User: The target is MraZ, a transcriptional regulator from Eubacteriales, and the binder is a 76-residue minibinder.

Target sequence: MNNGSSSDESLKAATGLNLQLNGAFWHSIDNKGRVIVPQFFRDQLQDGIIVSVNTAQDSIAIYPTEIWNERVEMLSQLVEKKRSLEPILSRFSMLSYPNCNFDQQGRVLIPALLRDMFLKDTSSVRVSGAFDHIRIVSEEKAREEDERFGSESINILDLISEIQSEE

Starting binder: SEESEEEVDRRVIAAAERLLDERAGLPDSPAIREYRVLASLSMRVLGITPGTSFAEDFRKIQRAKELIAEVMARRQ

Here is the predicted structure of the unmutated complex.
Amino acid sequence: MNNGSSSDESLKAATGLNLQLNGAFWHSIDNKGRVIVPQFFRDQLQDGIIVSVNTAQDSIAIYPTEIWNERVEMLSQLVEKKRSLEPILSRFSMLSYPNCNFDQQGRVLIPALLRDMFLKDTSSVRVSGAFDHIRIVSEEKAREEDERFGSESINILDLISEIQSEE
Amino acid sequence: SEESEEEVDRRVIAAAERLLDERAGLPDSPAIREYRVLASLSMRVLGITPGTSFAEDFRKIQRAKELIAEVMARRQ
């Protein structure tokens, strides 16, 4: 006879342990503020999502519910140790939108506040994986990041080369 | 000393009406106005302070968003 304990462990293993959100895709944002998320990403997000912001609060992030819960727990523990971080946690809560879903066409509604903050005057967005969550950035921000990353990746490649030569 | 949820809702609605009146002339978008009203409510009306439970605070914030949106819709 099946029992719920075994079923619960299988569900958690399927939903929380091996997320591999990788790649970058360009999509339009429609007049209602909806963005298509590629099926490869959606297949990994079947147990619900939170539309929010990344930890630095400088871009839109879509979290699987389990990952969001873990992030919140970590931040809550940090606030208990350093209460000056409370405003950051409060702002994160205000910018988080639970109970979001993909529609039948694979679109998610980006809340108006997040559109006003991050997607103003754009019709195109980059939807990219950040391993355990999805990033959504405007075309302009994506280009700016690509220019900065090129400069920073030169520094990163130098560091990687230095580390490898020390073996 | 504990308020019912309906008493808290009434205080949130009353504070939202006042804050929306105070901000009526500002050039904020509706979404930014809602956010600023919510931020003004968080400590004074919702009781969100250091040491309160995050899960409870999160629920209070999400409920307040609903109430503020209802107030704004009525004022159109």
């Amino acid at each position: 006879m099946n029992n719920g304990s075994s079923s619960d462990e299988s569900l958690k293993a399927a939903t929380g342990l091996n997320l591999q959100l990788n790649g970058a895709f360009w999509h339009s944002i429609d007049n209602k503020g909806r963005v298509i998320v590629p099926q490869f990403f959606r297949d990994q997000l079947q147990d619900g999502i939170i539309v929010s912001v990344n930890t630095a609060q400088d871009s839109i992030a879509i979290y699987p519910t389990e990952i969001w819960n873990e992030r919140v727990e970590m931040l809550s523990q940090l606030v208990e140790k350093k209460r000056s971080l409370e405003p950051i946690l409060s702002r994160f809560s205000m910018l988080s939108y639970p109970n979001c879903n993909f529609d039948q066409q694979g679109r998610v509604l980006i809340p108006a506040l997040l559109r006003d903050m991050f997607l103003k005057d754009t019709s195109s967005v980059r939807v990219s994986g950040a391993f355990d969550h999805i990033r959504i950035v405007s075309e302009e921000k994506a280009r700016e990041e690509d220019e900065r990353f090129g400069s920073e990746s030169i520094n990163i490649l130098d560091l990687i080369s230095e580390i490898q030569s020390e073996e | 000393s504990e308020e019912s949820e309906e008493e808290v809702d009434r205080r949130v609605i009353a504070a939202a009406e006042r804050l929306l009146d105070e901000r009526a002339g500002l050039p904020d978008s509706p979404a930014i106005r809602e956010y600023r009203v919510l931020a003004s409510l968080s400590m004074r009306v919702l009781g969100i302070t250091p040491g309160t439970s995050f899960a409870e605070d999160f629920r209070k914030i999400q409920r307040a968003k609903e109430l503020i949106a209802e107030v704004m819709a009525r004022r159109q």

What is the site like?

Advisor: It is mostly helical. The target's Trp68, Val72, Leu89, Met94, Leu95 and Leu113 offer nonpolar surface, alongside a loop from Ser96 to Pro98 and charged residues such as Glu86, Arg91 and Asp116. The binder meets it mainly with its second and third helices. All structures and outcomes here are computed predictions, not measurements.

User: What does the first trial, A31D/K65R, do to the starting design?

Advisor: The variant is predicted to bind far worse. The binder's Ala31 sits against the target's Ala112 and Leu113, while its Lys65 hydrogen-bonds to the target backbone at Met94 and Ser96. Afterward, no reliable pose emerges. Aspartate may put a charge against nonpolar surface, or arginine may fit the backbone poorly, but the pair cannot be separated.

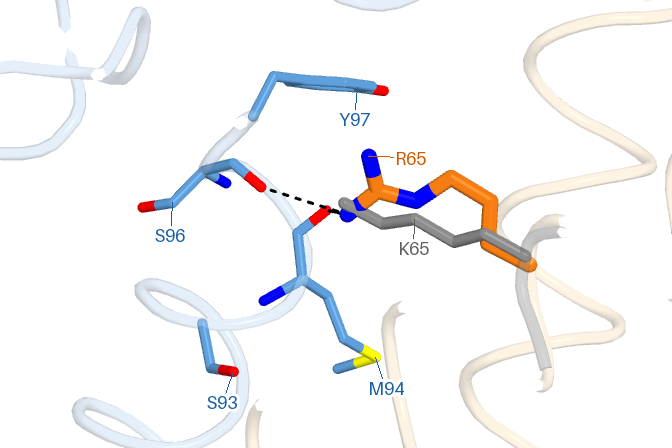
K65R beside the target's Ser93, Met94, Ser96 and Tyr97, with the old side chain gray, the new one orange and target residues blue. Each close-up shows one of several predicted models, with close polar atoms joined by dashes; the text counts only contacts that most of the models share.

User: What about L38N/G51E?

Advisor: Predicted binding is much worse, and the binder has no dependable placement. Its Leu38, in helix 2, rests on the target's Met94, and its loop residue Gly51 grazes Arg83. Asparagine gives up a nonpolar contact and glutamate restricts a flexible loop, so either could be responsible.

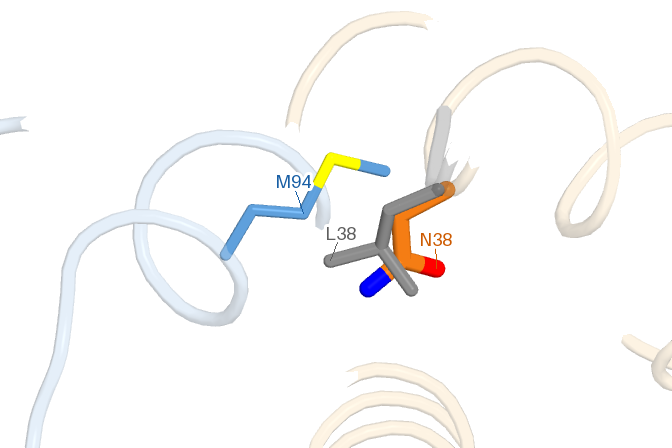
L38N next to the target's Met94.

User: And D28E/K60R?

Advisor: This pair is predicted to bind better and becomes the working design. Both substitutions preserve charge, and neither position, 28 in a loop or 60 in helix 3, holds a steady target contact before or after. Elsewhere, the binder's Ala39 eases off the target's Met94, and its Asp57 no longer lies close to Glu86. Relief of that like-charge repulsion may help, though neither substitution can be credited alone.

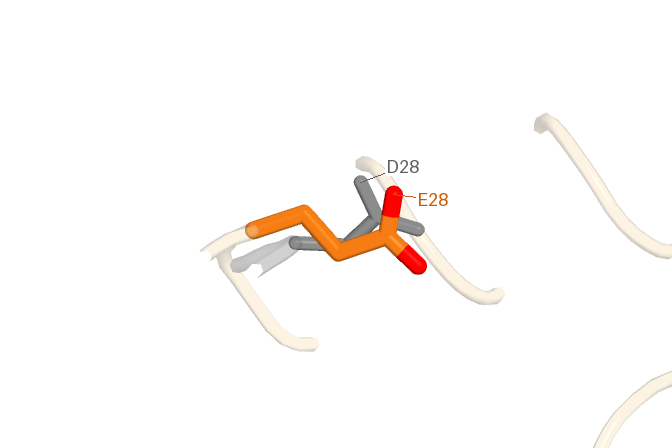
D28E, with no target residue near enough to be drawn.

User: How does I61R fare on that design?

Advisor: It is predicted to bind far worse. The binder's Ile61, in helix 3, nestles against the target's Ser93 and Met94, whereas the arginine variant cannot be placed with confidence. A long, charged side chain probably fits badly where a compact nonpolar one sits.

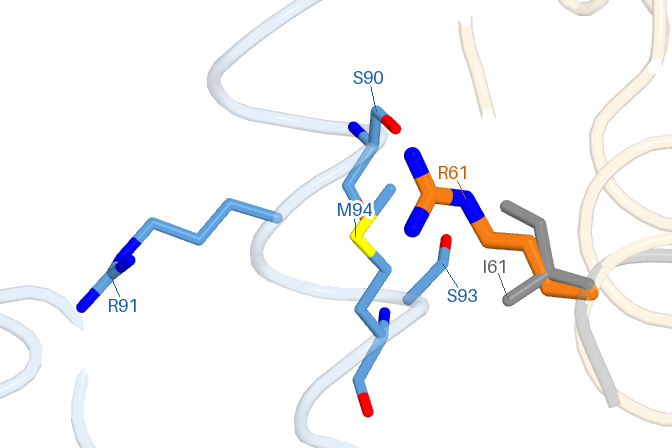
I61R, laid onto the earlier design's pose, with the target's Ser90, Arg91, Ser93 and Met94.

User: What happens with F58Y?

Advisor: The prediction is for much worse binding. The binder's Phe58, in helix 3, lies among the target's Trp68, Ser93, Ser96 and Pro98. Tyrosine adds a hydrogen bond to Trp68 but loses Pro98. Other binder residues shift too: Phe54 reaches Ser76, Lys65 trades packing on Met94 for Tyr97, and Asp57 again approaches Glu86. Accommodating the hydroxyl seems to cost more than the new bond repays.

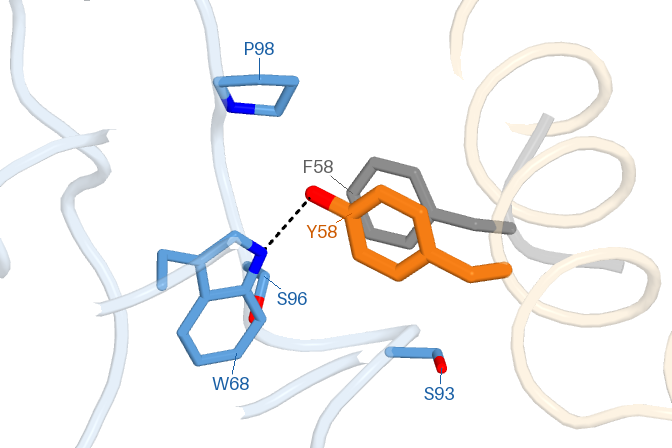
F58Y among the target's Trp68, Ser93, Ser96 and Pro98.

User: And A39Y, in helix 2?

Advisor: That variant is predicted to bind worse. The binder's Ala39 only brushes the target's Met94 in the working design, and tyrosine makes fuller contact with it. The contacts do not explain the decline, but touching more of Met94 is no guarantee of improvement.

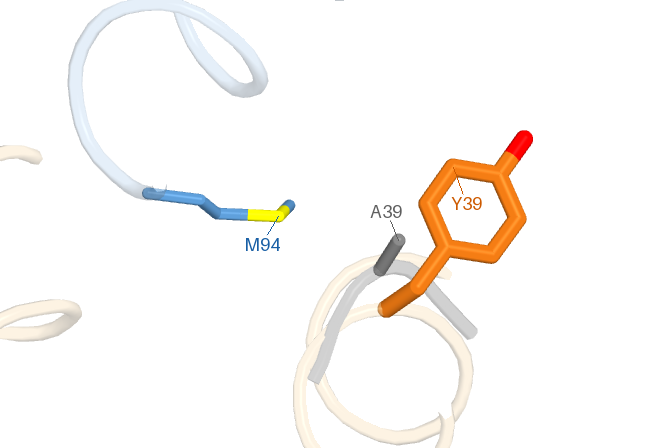
A39Y beside the target's Met94.

User: What does I32Y do?

Advisor: Binding is predicted to be far worse. In helix 2, the binder's Ile32 leans on the target's Asp116. Tyrosine merely skims Asp116 and Leu113, although the binder's Ala39 regains Met94. The larger ring apparently cannot settle where the branched side chain does.

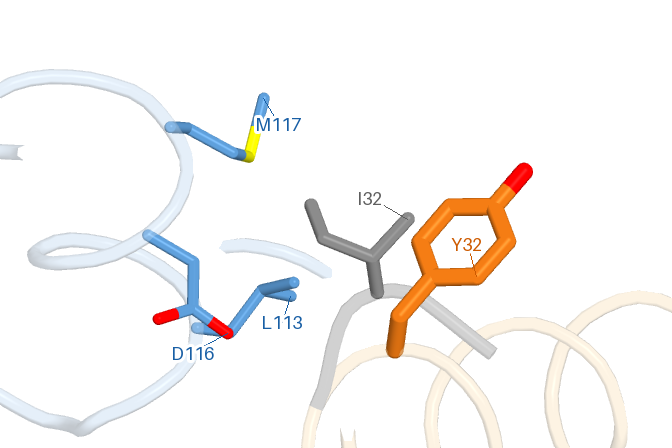
I32Y near the target's Leu113, Asp116 and Met117.

User: How about M43P?

Advisor: With proline, the binder is predicted to bind better, so this joins the working design. The binder's Met43 is a loop residue that lightly touches the target's Glu86 and Ser90, and proline makes no lasting target contact. Meanwhile, the binder's Phe54 gains contact with Trp68. Proline restricts the backbone, so it may help indirectly by shaping the loop that leads toward helix 3.

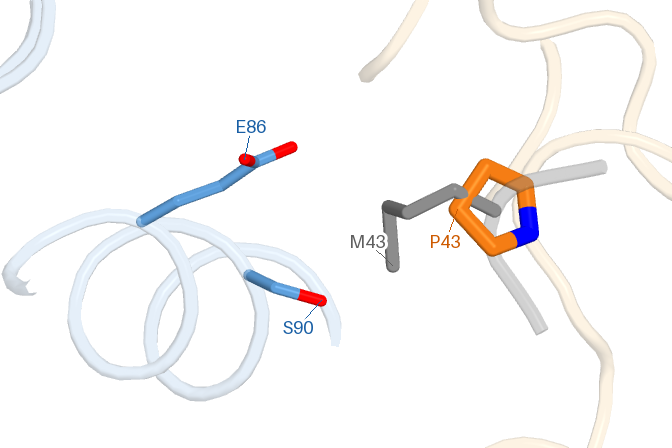
M43P with the target's Glu86 and Ser90.

User: What comes of A31K/F58M?

Advisor: The pair is predicted to bind far worse, with no trustworthy pose. Lysine brings length and charge to the binder's contact with the target's Ala112 and Leu113. Methionine replaces the flat ring beside Trp68 and Pro98 with a flexible chain. Either change could disrupt the fit.

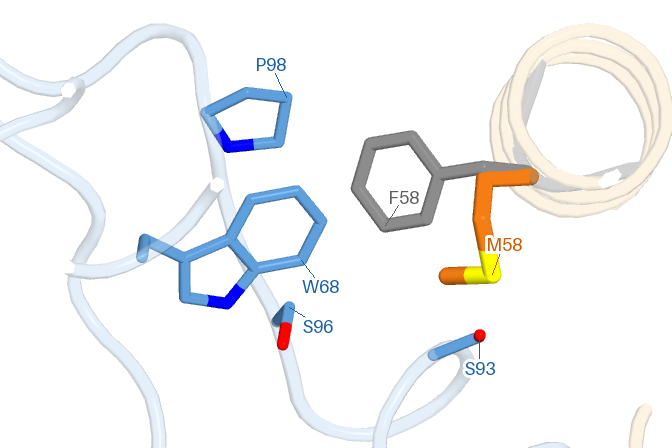
F58M, laid onto the earlier design's pose, with the target's Trp68, Ser93, Ser96 and Pro98.

User: And A31I/F54V?

Advisor: Here predicted binding is much worse, and the binder's placement is uncertain. Its Phe54, in helix 3, spans the target's Trp68, Val72 and Leu89, which valine may be too short to do. Isoleucine could also crowd Ala112 and Leu113. Every variant that replaces Ala31 fares badly, but each carries another substitution, so a need for alanine remains unproven.

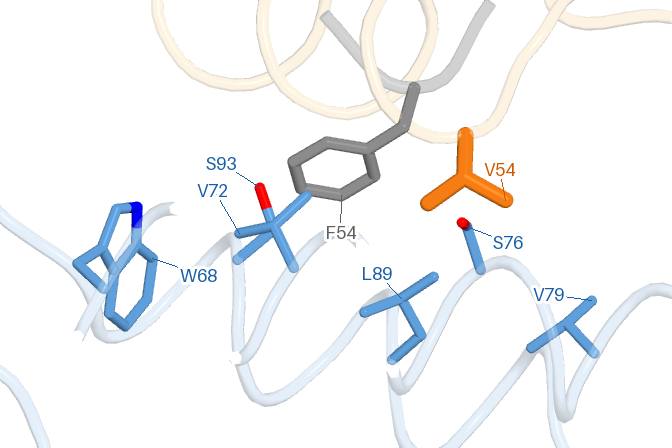
F54V with target residues including Trp68, Val72 and Leu89.

User: What is the effect of L38I?

Advisor: It is predicted to bind better and is carried into the working design. Like leucine, isoleucine rests on the target's Met94. Farther away, the backbones of the binder's Thr49 and Thr52, and the Thr52 side chain, now hydrogen-bond to the target's Lys82. The binder's Phe54 loses Trp68, and its Lys65 stops packing against Met94. The different branching may adjust how the binder sits, bringing its loop within reach of Lys82.

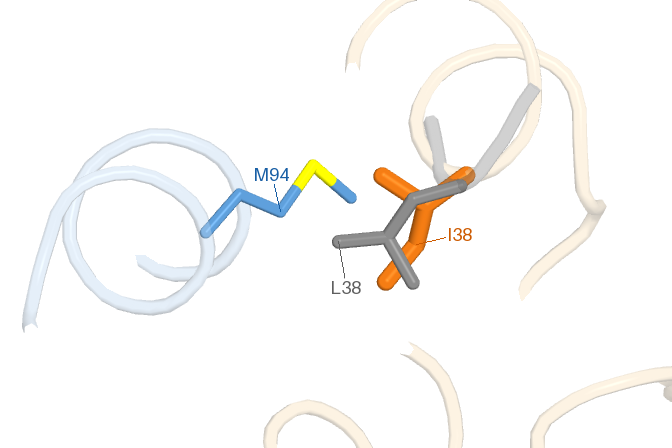
L38I against the target's Met94.

User: How does Y35F compare?

Advisor: Far worse binding is predicted. The binder's Tyr35, in helix 2, lays its ring against the target's Met94, Leu95 and Leu113 and hydrogen-bonds to Arg91. Phenylalanine keeps the packing but lacks the hydroxyl for that bond. The binder's loop also lets go of Lys82, its Thr49 backbone bonding to Arg83 instead, and Asp57 nears Glu86. The hydroxyl probably helps fix the binder's orientation.

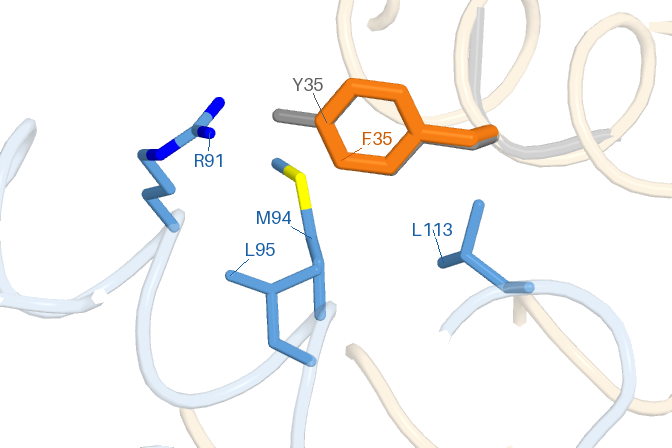
Y35F with the target's Arg91, Met94, Leu95 and Leu113.

User: What about S53Q/K65F?

Advisor: This variant is predicted to bind much worse and finds no convincing pose. The binder's loop residue Ser53 has only glancing contact with the target's Ser76 and Lys82. Its Lys65 lies against Tyr97 and donates hydrogen bonds to backbone oxygens at Met94 and Ser96, which a phenylalanine side chain cannot do. That loss is a plausible cause, though glutamine may contribute.

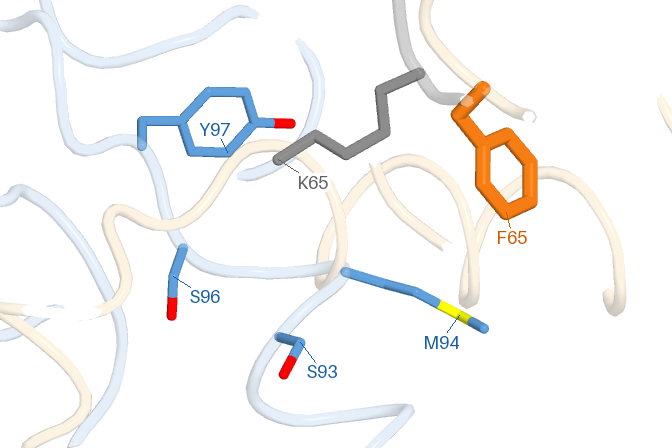
K65F, laid onto the earlier design's pose, with the target's Ser93, Met94, Ser96 and Tyr97.

User: And F58Q?

Advisor: On its own, it is predicted to bind far worse. The binder's ring between the target's Trp68 and Pro98 gives way to a flexible polar side chain, and no clear binding mode remains. Together with the tyrosine result, this suggests that the pocket favors a wholly nonpolar ring.

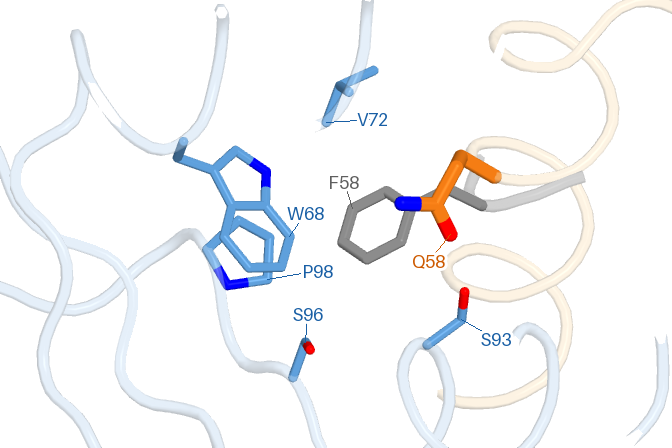
F58Q, laid onto the earlier design's pose, with the target's Trp68, Val72, Ser93, Ser96 and Pro98.

User: What does I38V do?

Advisor: Valine makes predicted binding far worse. It still touches the target's Met94, as does the binder's Ala39 now, but the hydrogen bonds from Thr49 and Thr52 to the target's Lys82 disappear. Valine branches like isoleucine but is a carbon smaller than both it and leucine, so side-chain volume seems to matter along with shape.

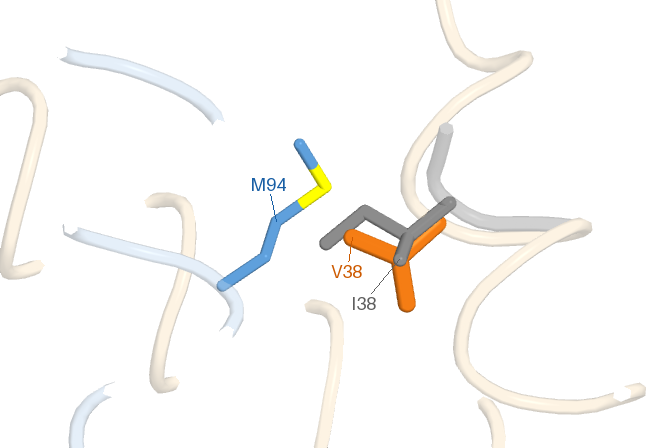
I38V beside the target's Met94.

User: And the combination I38V/S53D?

Advisor: It too is predicted to bind far worse than the working design. The binder's Val38 and Ala39 again meet the target's Met94, and the loop's bonds to Lys82 are again missing. Asp53 makes no steady target contact, where serine brushes Ser76 and Lys82. Valine alone produces a large loss, so aspartate offers no rescue, and its own effect is unclear.

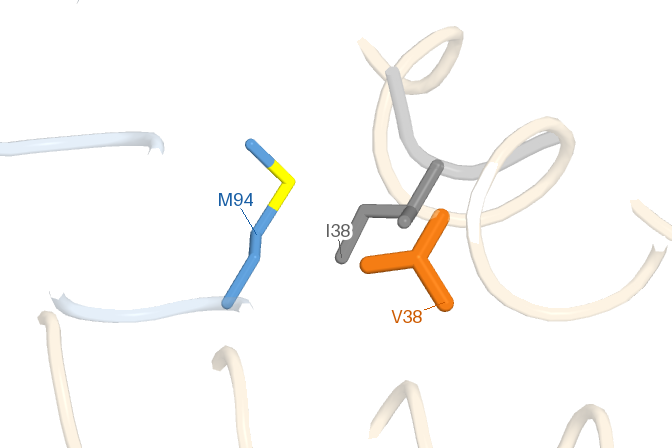
I38V, from the I38V/S53D variant, beside the target's Met94.

User: Which design is best overall?

Advisor: The one carrying D28E/L38I/M43P/K60R. It is predicted to bind far better than the starting design, with a confidently modelled interface.

Final binder: SEESEEEVDRRVIAAAERLLDERAGLPESPAIREYRVIASLSPRVLGITPGTSFAEDFRRIQRAKELIAEVMARRQ

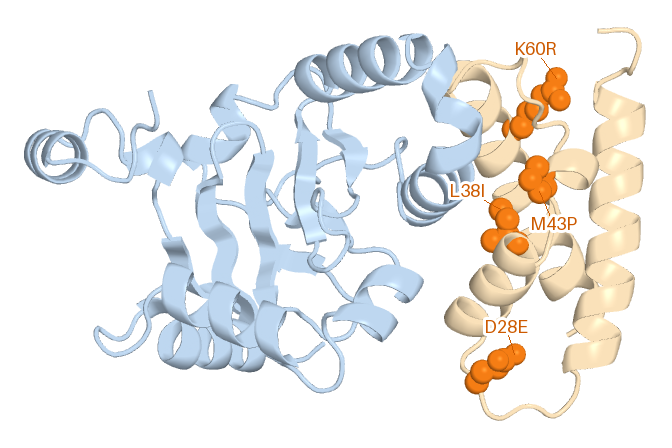
The final complex, with the target pale blue, the binder pale orange and side chains that differ from the start as orange spheres.

User: So what does this target want from a binder?

Advisor: The predictions favor closely fitted nonpolar side chains around the target's Met94, from the binder's Tyr35, Ile38 and Ile61. Position 35 also needs its hydroxyl for Arg91, and position 38 does best with isoleucine. The binder's Phe58 suits the pocket between Trp68 and Pro98, while Phe54 covers Val72, Leu75 and Leu89. Ala31 and Ile32 fit beside Leu113 and Asp116, although the evidence for Ala31 and Phe54 comes only from paired substitutions.

Polar contacts surround this core. The binder's Gln62 and Lys65 bond to the target backbone at Ser93, Met94 and Ser96, and its Ser29 bonds to Asp116. The target's Lys82 engages the binder's Thr49 and Thr52 and forms a salt bridge with Asp57. Proline at loop position 43 is favored without touching the target.

The predictions argue against polar groups at 58, arginine at 61, tyrosine at 32 or 39, phenylalanine at 35 and valine at 38. They also suggest avoiding changes that pull the loop off Lys82 or bring the binder's Asp57 close to the target's Glu86.